# Antibody side chains at a cadherin domain of protocadherin gamma-C4

This site on a cadherin domain of human protocadherin gamma-C4 posed a mixed chemical problem. Its strands and loops presented charged arginines, aromatic rings, prolines and small residues, so an antibody had to cover nonpolar surface while accommodating polar groups normally solvated by water.

Target sequence: PGSLCPQALPPSVGAGHLITKVTAVDLDSGYNAWVSYQLLEAPDPSLFAVSRYAGEVRTAVPIPADLPPQKLVIVVKDSGSPPLSTSVTLLVSLEEDTHPVVPDL

Starting antibody Fv: VH: QVQLVQSGAEVKKPGASVKVSCKGSGYTFSLHNIHWVRQAPGQRLEWIGEILPLDGFIKYNQKFKGRVTLTVDISASTAYMELSSLRSEDTAVYYCARQQFLEGILVLIWGQGTLVTVSS VL: DVVMTQSPLSLPVTPGEPASISCRSSQSLLNFPGTSYLNWYLQKPGQSPQLLIYGASNRFSGVPDRFSGSGSGTDFTLKISRVEAEDVGVYYCMQDYYSLPTFGQGTKVEIK

All structures and binding effects described here were inferred by computation, not observed in experiments. Residues are numbered sequentially along each chain, without an antibody numbering scheme. Each mutant was made from, and compared with, the best design so far.

## Aromatic contacts and the interface rim

Arginine in place of light-chain Tyr97, together with phenylalanine in place of light-chain Tyr98, was disfavored by the calculation. The Tyr97 backbone had hydrogen-bonded to target Lys77, both tyrosines had rested against target Pro83, and Tyr98 had also met target Ser81. The mutant could not be placed reliably. A positive charge near Lys77 or the missing hydroxyl at position 98 may have been responsible.

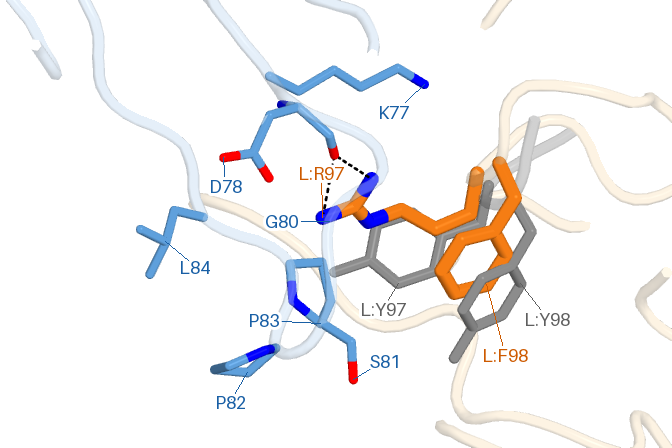
Arginine and phenylalanine in place of light-chain Tyr97 and Tyr98 near target Lys77 and Pro83, with old side chains gray, new ones orange and target residues blue. Only one of the repeated predictions is pictured each time, with dashes for its possible hydrogen bonds; the text counts only contacts that most of the models share.

Alanines in place of heavy-chain Phe57 and Phe101 were disfavored. Phe57 had lain against target Trp34 and Tyr53, and Phe101 against target Gln38. No dependable binding geometry emerged. Methyl groups probably covered too little of this surface, although neither mutation was examined alone.

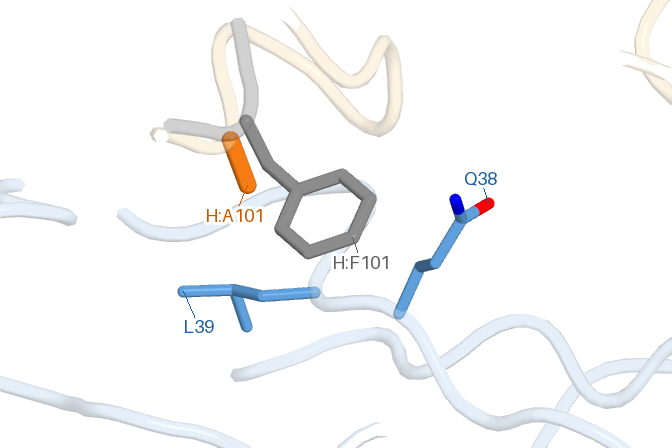
Alanine in place of heavy-chain Phe101, beside target Gln38 and Leu39.

With tyrosine in place of light-chain Pro33, the calculation showed no preference, and proline was retained. Proline had made no persistent contact, and tyrosine only grazed target Ser87. Elsewhere, gains such as a hydrogen bond from heavy-chain Lys59 to target Tyr53 came with losses, including the packing of heavy-chain Glu50 against target Arg52.

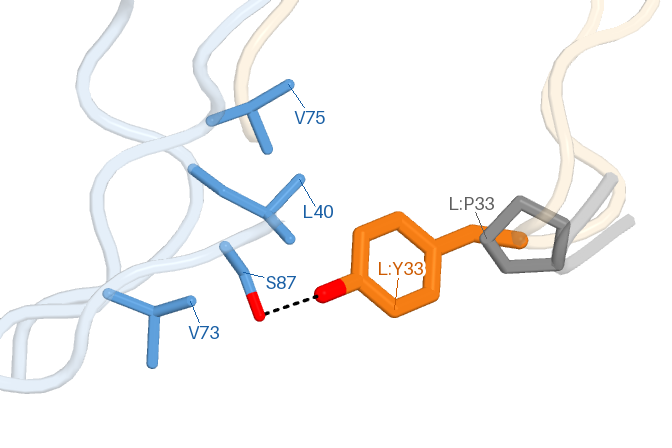
Tyrosine in place of light-chain Pro33, near target Val75 and Ser87.

Threonine in place of heavy-chain Leu31 was disfavored by the calculation. Leucine had fitted against target Gly16 and Ala60, whereas the mutant's position on the target was uncertain. These small residues leave room for a projecting nonpolar group, which the shorter, more polar threonine probably could not supply.

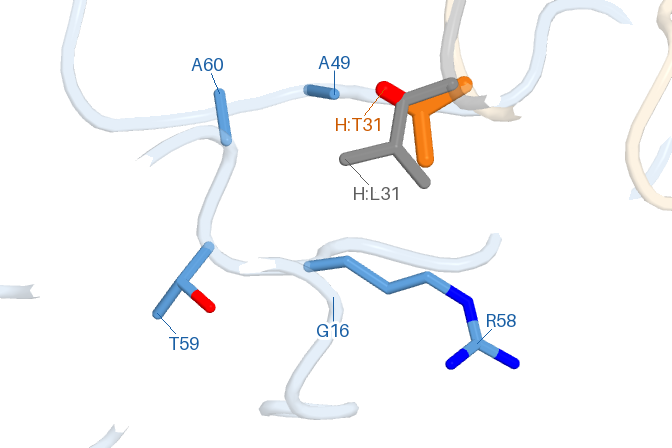
Threonine in place of heavy-chain Leu31, overlaid on the earlier design's pose near target Gly16 and Ala60.

Threonine in place of light-chain Tyr97 was neither favored nor disfavored, and was not carried forward. The backbone hydrogen bond to target Lys77 disappeared and contact with target Pro83 became marginal. Meanwhile, light-chain Phe32 settled against target Val75, Ser85 and Ser87, which may have compensated.

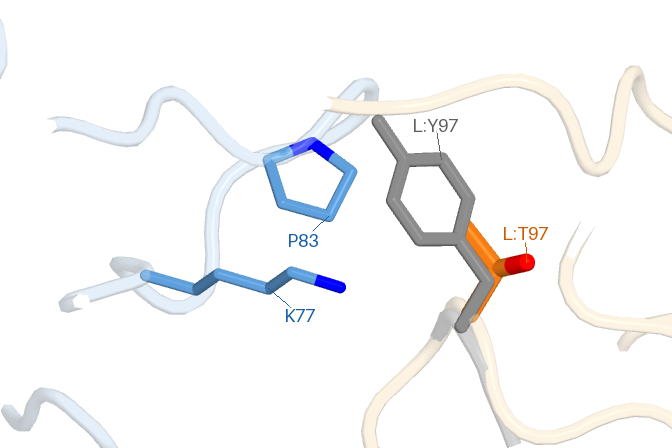
Threonine in place of light-chain Tyr97, beside target Lys77 and Pro83.

A mutant with glutamine in place of light-chain Asn31 and methionine in place of light-chain Tyr98 was disfavored. Asn31 had only brushed target Ser85, while Tyr98 had covered target Ser81 and Pro83. The new complex was poorly defined. Losing a flat ring against proline was a plausible cause, but could not be separated from the glutamine's effect.

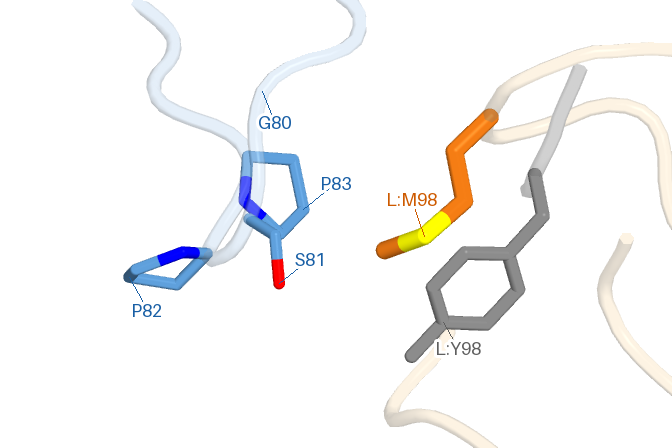
Methionine in place of light-chain Tyr98, beside target Ser81, Pro82 and Pro83.

Phenylalanine in place of heavy-chain His32, combined with tryptophan in place of heavy-chain Leu106, was disfavored by the calculation. His32 had lightly touched target Ala49 and Ala60, and Leu106 had just reached target Arg52. Either larger ring might have crowded the interface, but no trustworthy arrangement was available to show this. The starting antibody remained the best design so far.

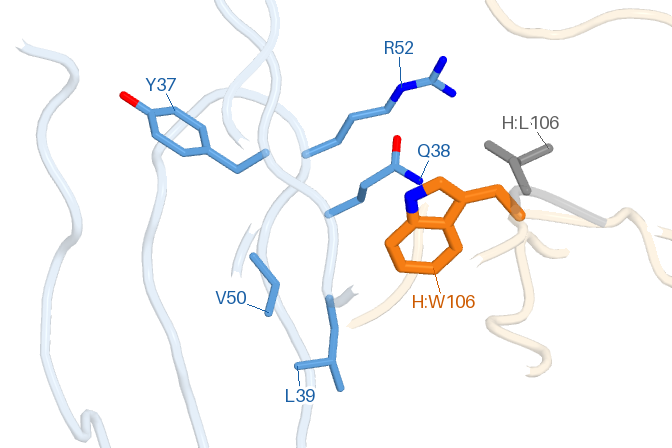
Tryptophan in place of heavy-chain Leu106, near target Gln38, Val50 and Arg52.

## Around target Trp34, Arg52 and Tyr53

Isoleucine in place of heavy-chain Phe57, with phenylalanine in place of light-chain Ser99, was favored by the calculation, and both mutations entered the best design so far. Ile57 kept the contact with target Tyr53 but gave up target Trp34. Phe99 now lay against that tryptophan, where serine had made no lasting contact. The hydrogen bond from light-chain Gln27 to target Ser81 was lost. Giving each target ring its own nonpolar partner may have helped, although the gain could be assigned only to the pair.

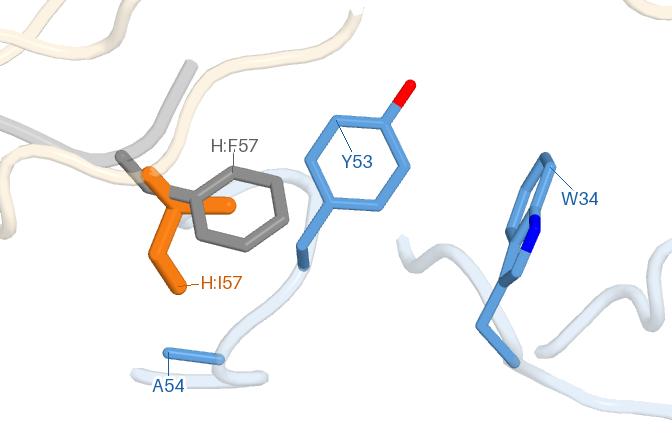
Isoleucine in place of heavy-chain Phe57, near target Trp34 and Tyr53.

Tyrosine in place of heavy-chain Leu54, with tryptophan in place of light-chain Asp96, was strongly disfavored. Leu54 had leaned on target Arg58, and Asp96 had formed a salt bridge with target Arg52. The mutant had no well-defined binding mode. Aromatic rings can stack on arginine, but here the added bulk, the lost charge or both apparently outweighed any such benefit.

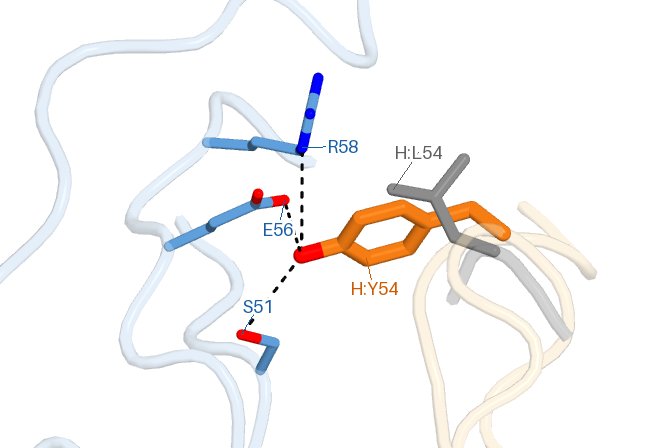
Tyrosine in place of heavy-chain Leu54, near target Ser51, Glu56 and Arg58.

With tyrosine in place of heavy-chain Ile57, the design was heavily disfavored by the calculation. Isoleucine had sat against target Tyr53, and the mutant's contacts could not be established. Phenylalanine had fitted here in the starting antibody, so the difficulty may have been the extra hydroxyl, or a shortage of room once light-chain Phe99 was present.

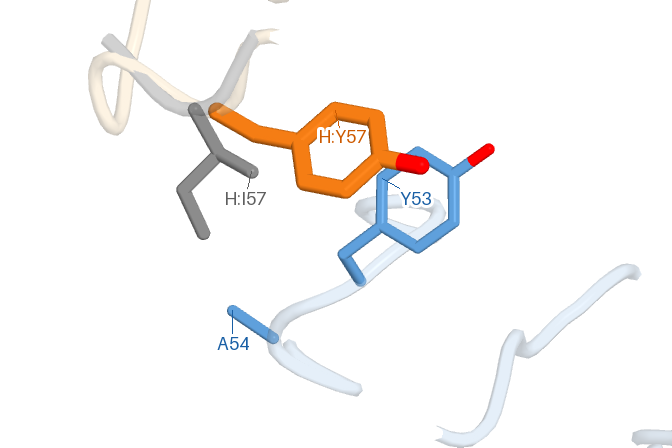
Tyrosine in place of heavy-chain Ile57, overlaid on the earlier design's pose near target Tyr53 and Ala54.

Tyrosine in place of light-chain Asp96 was strongly disfavored. This single mutation removed the carboxylate that had paired with target Arg52, and left the complex unresolved. The position appeared to need a negative charge, a small side chain or both.

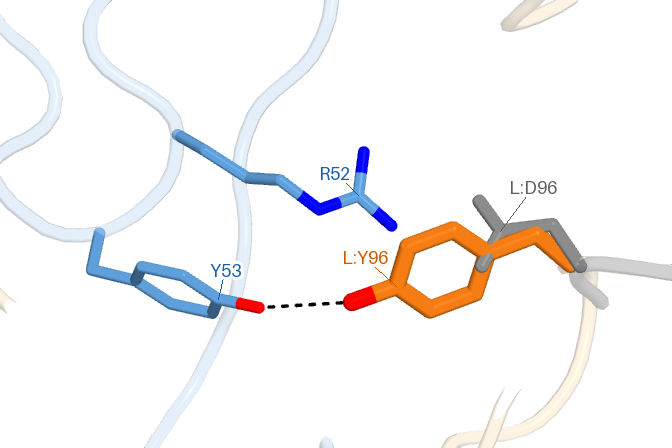
Tyrosine in place of light-chain Asp96, beside target Arg52 and Tyr53.

When tyrosine in place of light-chain Asp96 was joined by asparagine in place of light-chain Tyr98, the calculation disfavored the mutant by a wide margin. Gone were both the acidic partner of target Arg52 and the ring that had spanned target Ser81, Pro82 and Pro83. No reliable structure resulted. Because the position 96 mutation was already so costly alone, this revealed little about asparagine.

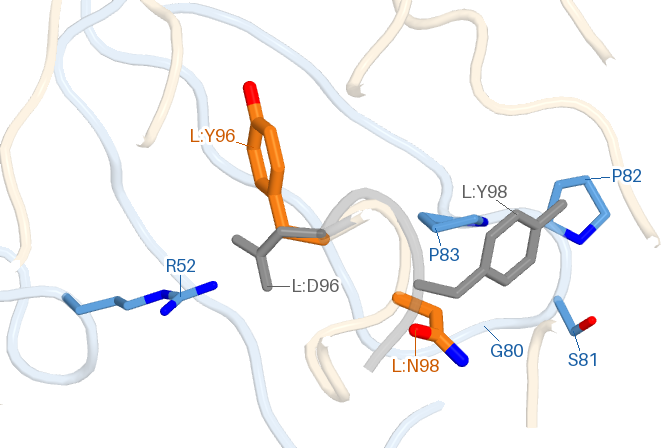
Tyrosine and asparagine in place of light-chain Asp96 and Tyr98, overlaid on the earlier design's pose near target Arg52 and Ser81 to Pro83.

Leucine in place of light-chain Phe99 was disfavored, so phenylalanine stayed. Leucine reached both target Trp34 and Tyr53, whereas phenylalanine had engaged only Trp34, so the contacts alone did not explain the result. A broad aromatic surface may have matched the tryptophan better than a branched aliphatic one.

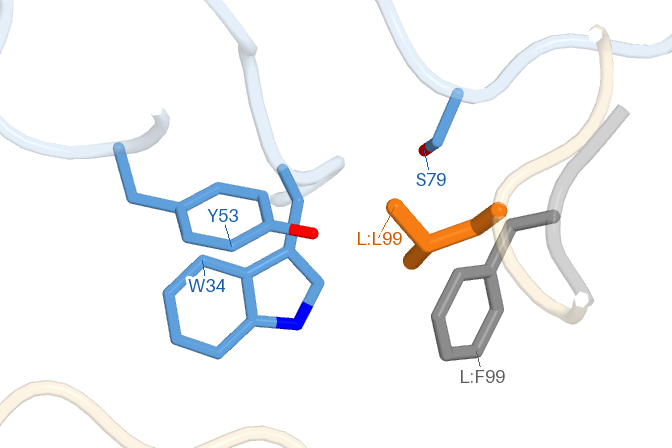
Leucine in place of light-chain Phe99, beside target Trp34 and Tyr53.

## Heavy-chain loops facing target Ala49 and Ser51

Tryptophan in place of heavy-chain His32 was favored by the calculation and was carried forward. Histidine had only skimmed target Ala49 and Ala60, while tryptophan packed against Ala49. The larger ring probably filled space above this small strand residue. Bulk at position 32 was therefore unlikely to be the whole reason that the earlier mutant with heavy-chain Phe32 and Trp106 was disfavored.

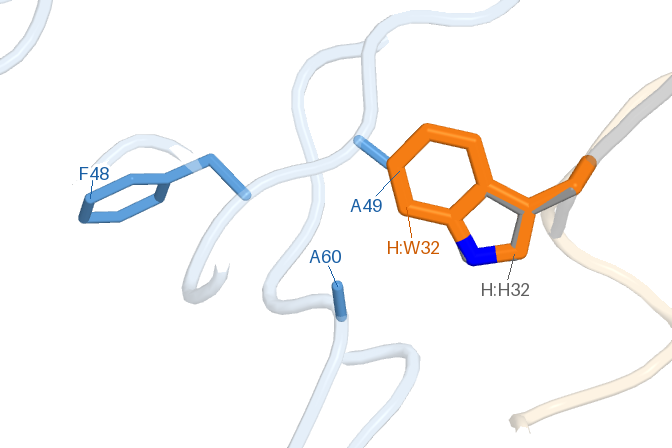
Tryptophan in place of heavy-chain His32, near target Phe48, Ala49 and Ala60.

Aspartate in place of heavy-chain Leu52 was favored, giving a new best design so far. Leucine had rested on target Ser51, whereas aspartate made only glancing contact with Ser51 and Arg52. Nearby, heavy-chain Leu31 gained contact with target Arg58, and heavy-chain Phe101 with target Arg52. The backbone of heavy-chain Gly104 exchanged its hydrogen bond to target Gln38 for one to the backbone of target Leu39. Aspartate formed no salt bridge, so the benefit may have come from this wider resettling.

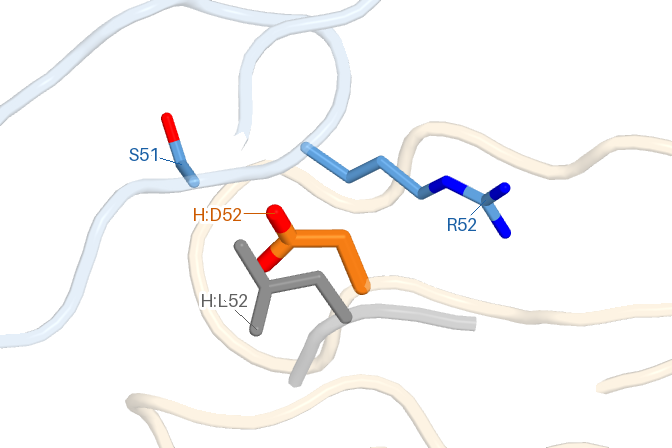
Aspartate in place of heavy-chain Leu52, beside target Ser51 and Arg52.

Glutamine in place of heavy-chain Asp52 left the calculation indifferent, and aspartate was kept. Glutamine only brushed target Ser51. That a neutral amide served about equally well suggested that polarity, or simply the removal of leucine, mattered more here than negative charge.

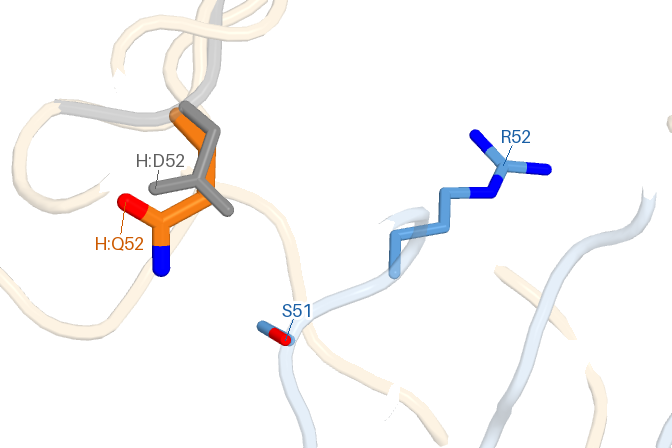
Glutamine in place of heavy-chain Asp52, beside target Ser51 and Arg52.

## The whole interface

The best design overall differed from the start by heavy-chain Trp32, Asp52 and Ile57 and light-chain Phe99. The calculation strongly favored it over the starting antibody, and its interface was predicted with confidence.

Final sequence: VH: QVQLVQSGAEVKKPGASVKVSCKGSGYTFSLWNIHWVRQAPGQRLEWIGEIDPLDGIIKYNQKFKGRVTLTVDISASTAYMELSSLRSEDTAVYYCARQQFLEGILVLIWGQGTLVTVSS VL: DVVMTQSPLSLPVTPGEPASISCRSSQSLLNFPGTSYLNWYLQKPGQSPQLLIYGASNRFSGVPDRFSGSGSGTDFTLKISRVEAEDVGVYYCMQDYYFLPTFGQGTKVEIK

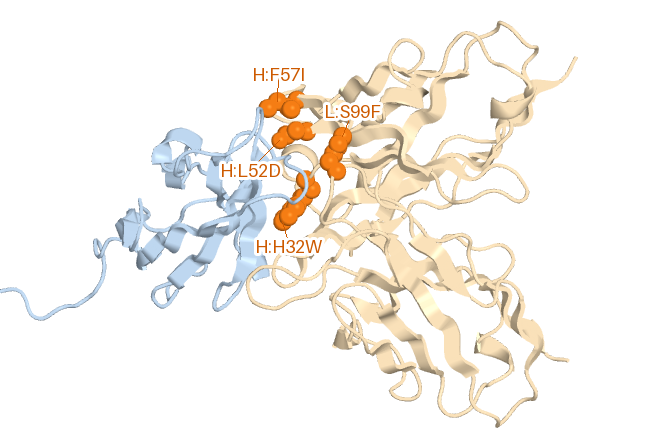
The final complex, with the target pale blue, the antibody pale orange and side chains that differ from the start as orange spheres.

The predictions favored nonpolar side chains matched to the shape of each patch. Heavy-chain Leu31 and Trp32 covered the small target residues Gly16, Ala49 and Ala60. Aliphatic heavy-chain Ile57 met target Tyr53, while aromatic light-chain Phe99 met target Trp34. At heavy-chain position 52, a polar residue was preferred, whether charged or neutral.

The modelled interface also included light-chain Tyr97 and Tyr98 on the target's Pro83 loop, and heavy-chain Leu54 and Phe101 against its arginines. These positions were disfavored only in double mutants, and position 97 tolerated threonine. Heavy-chain Glu50, paired with target Arg52, and the backbone of heavy-chain Gly104 supplied polar contacts, but neither residue was varied. Aspartate was strongly preferred to tyrosine at light-chain position 96, although its earlier salt bridge was not among the final contacts.

For predicted binding, the changes to avoid were a large aromatic residue at light-chain position 96, tyrosine at heavy-chain position 57 alongside light-chain Phe99, threonine at heavy-chain position 31, and leucine in place of the ring facing target Trp34.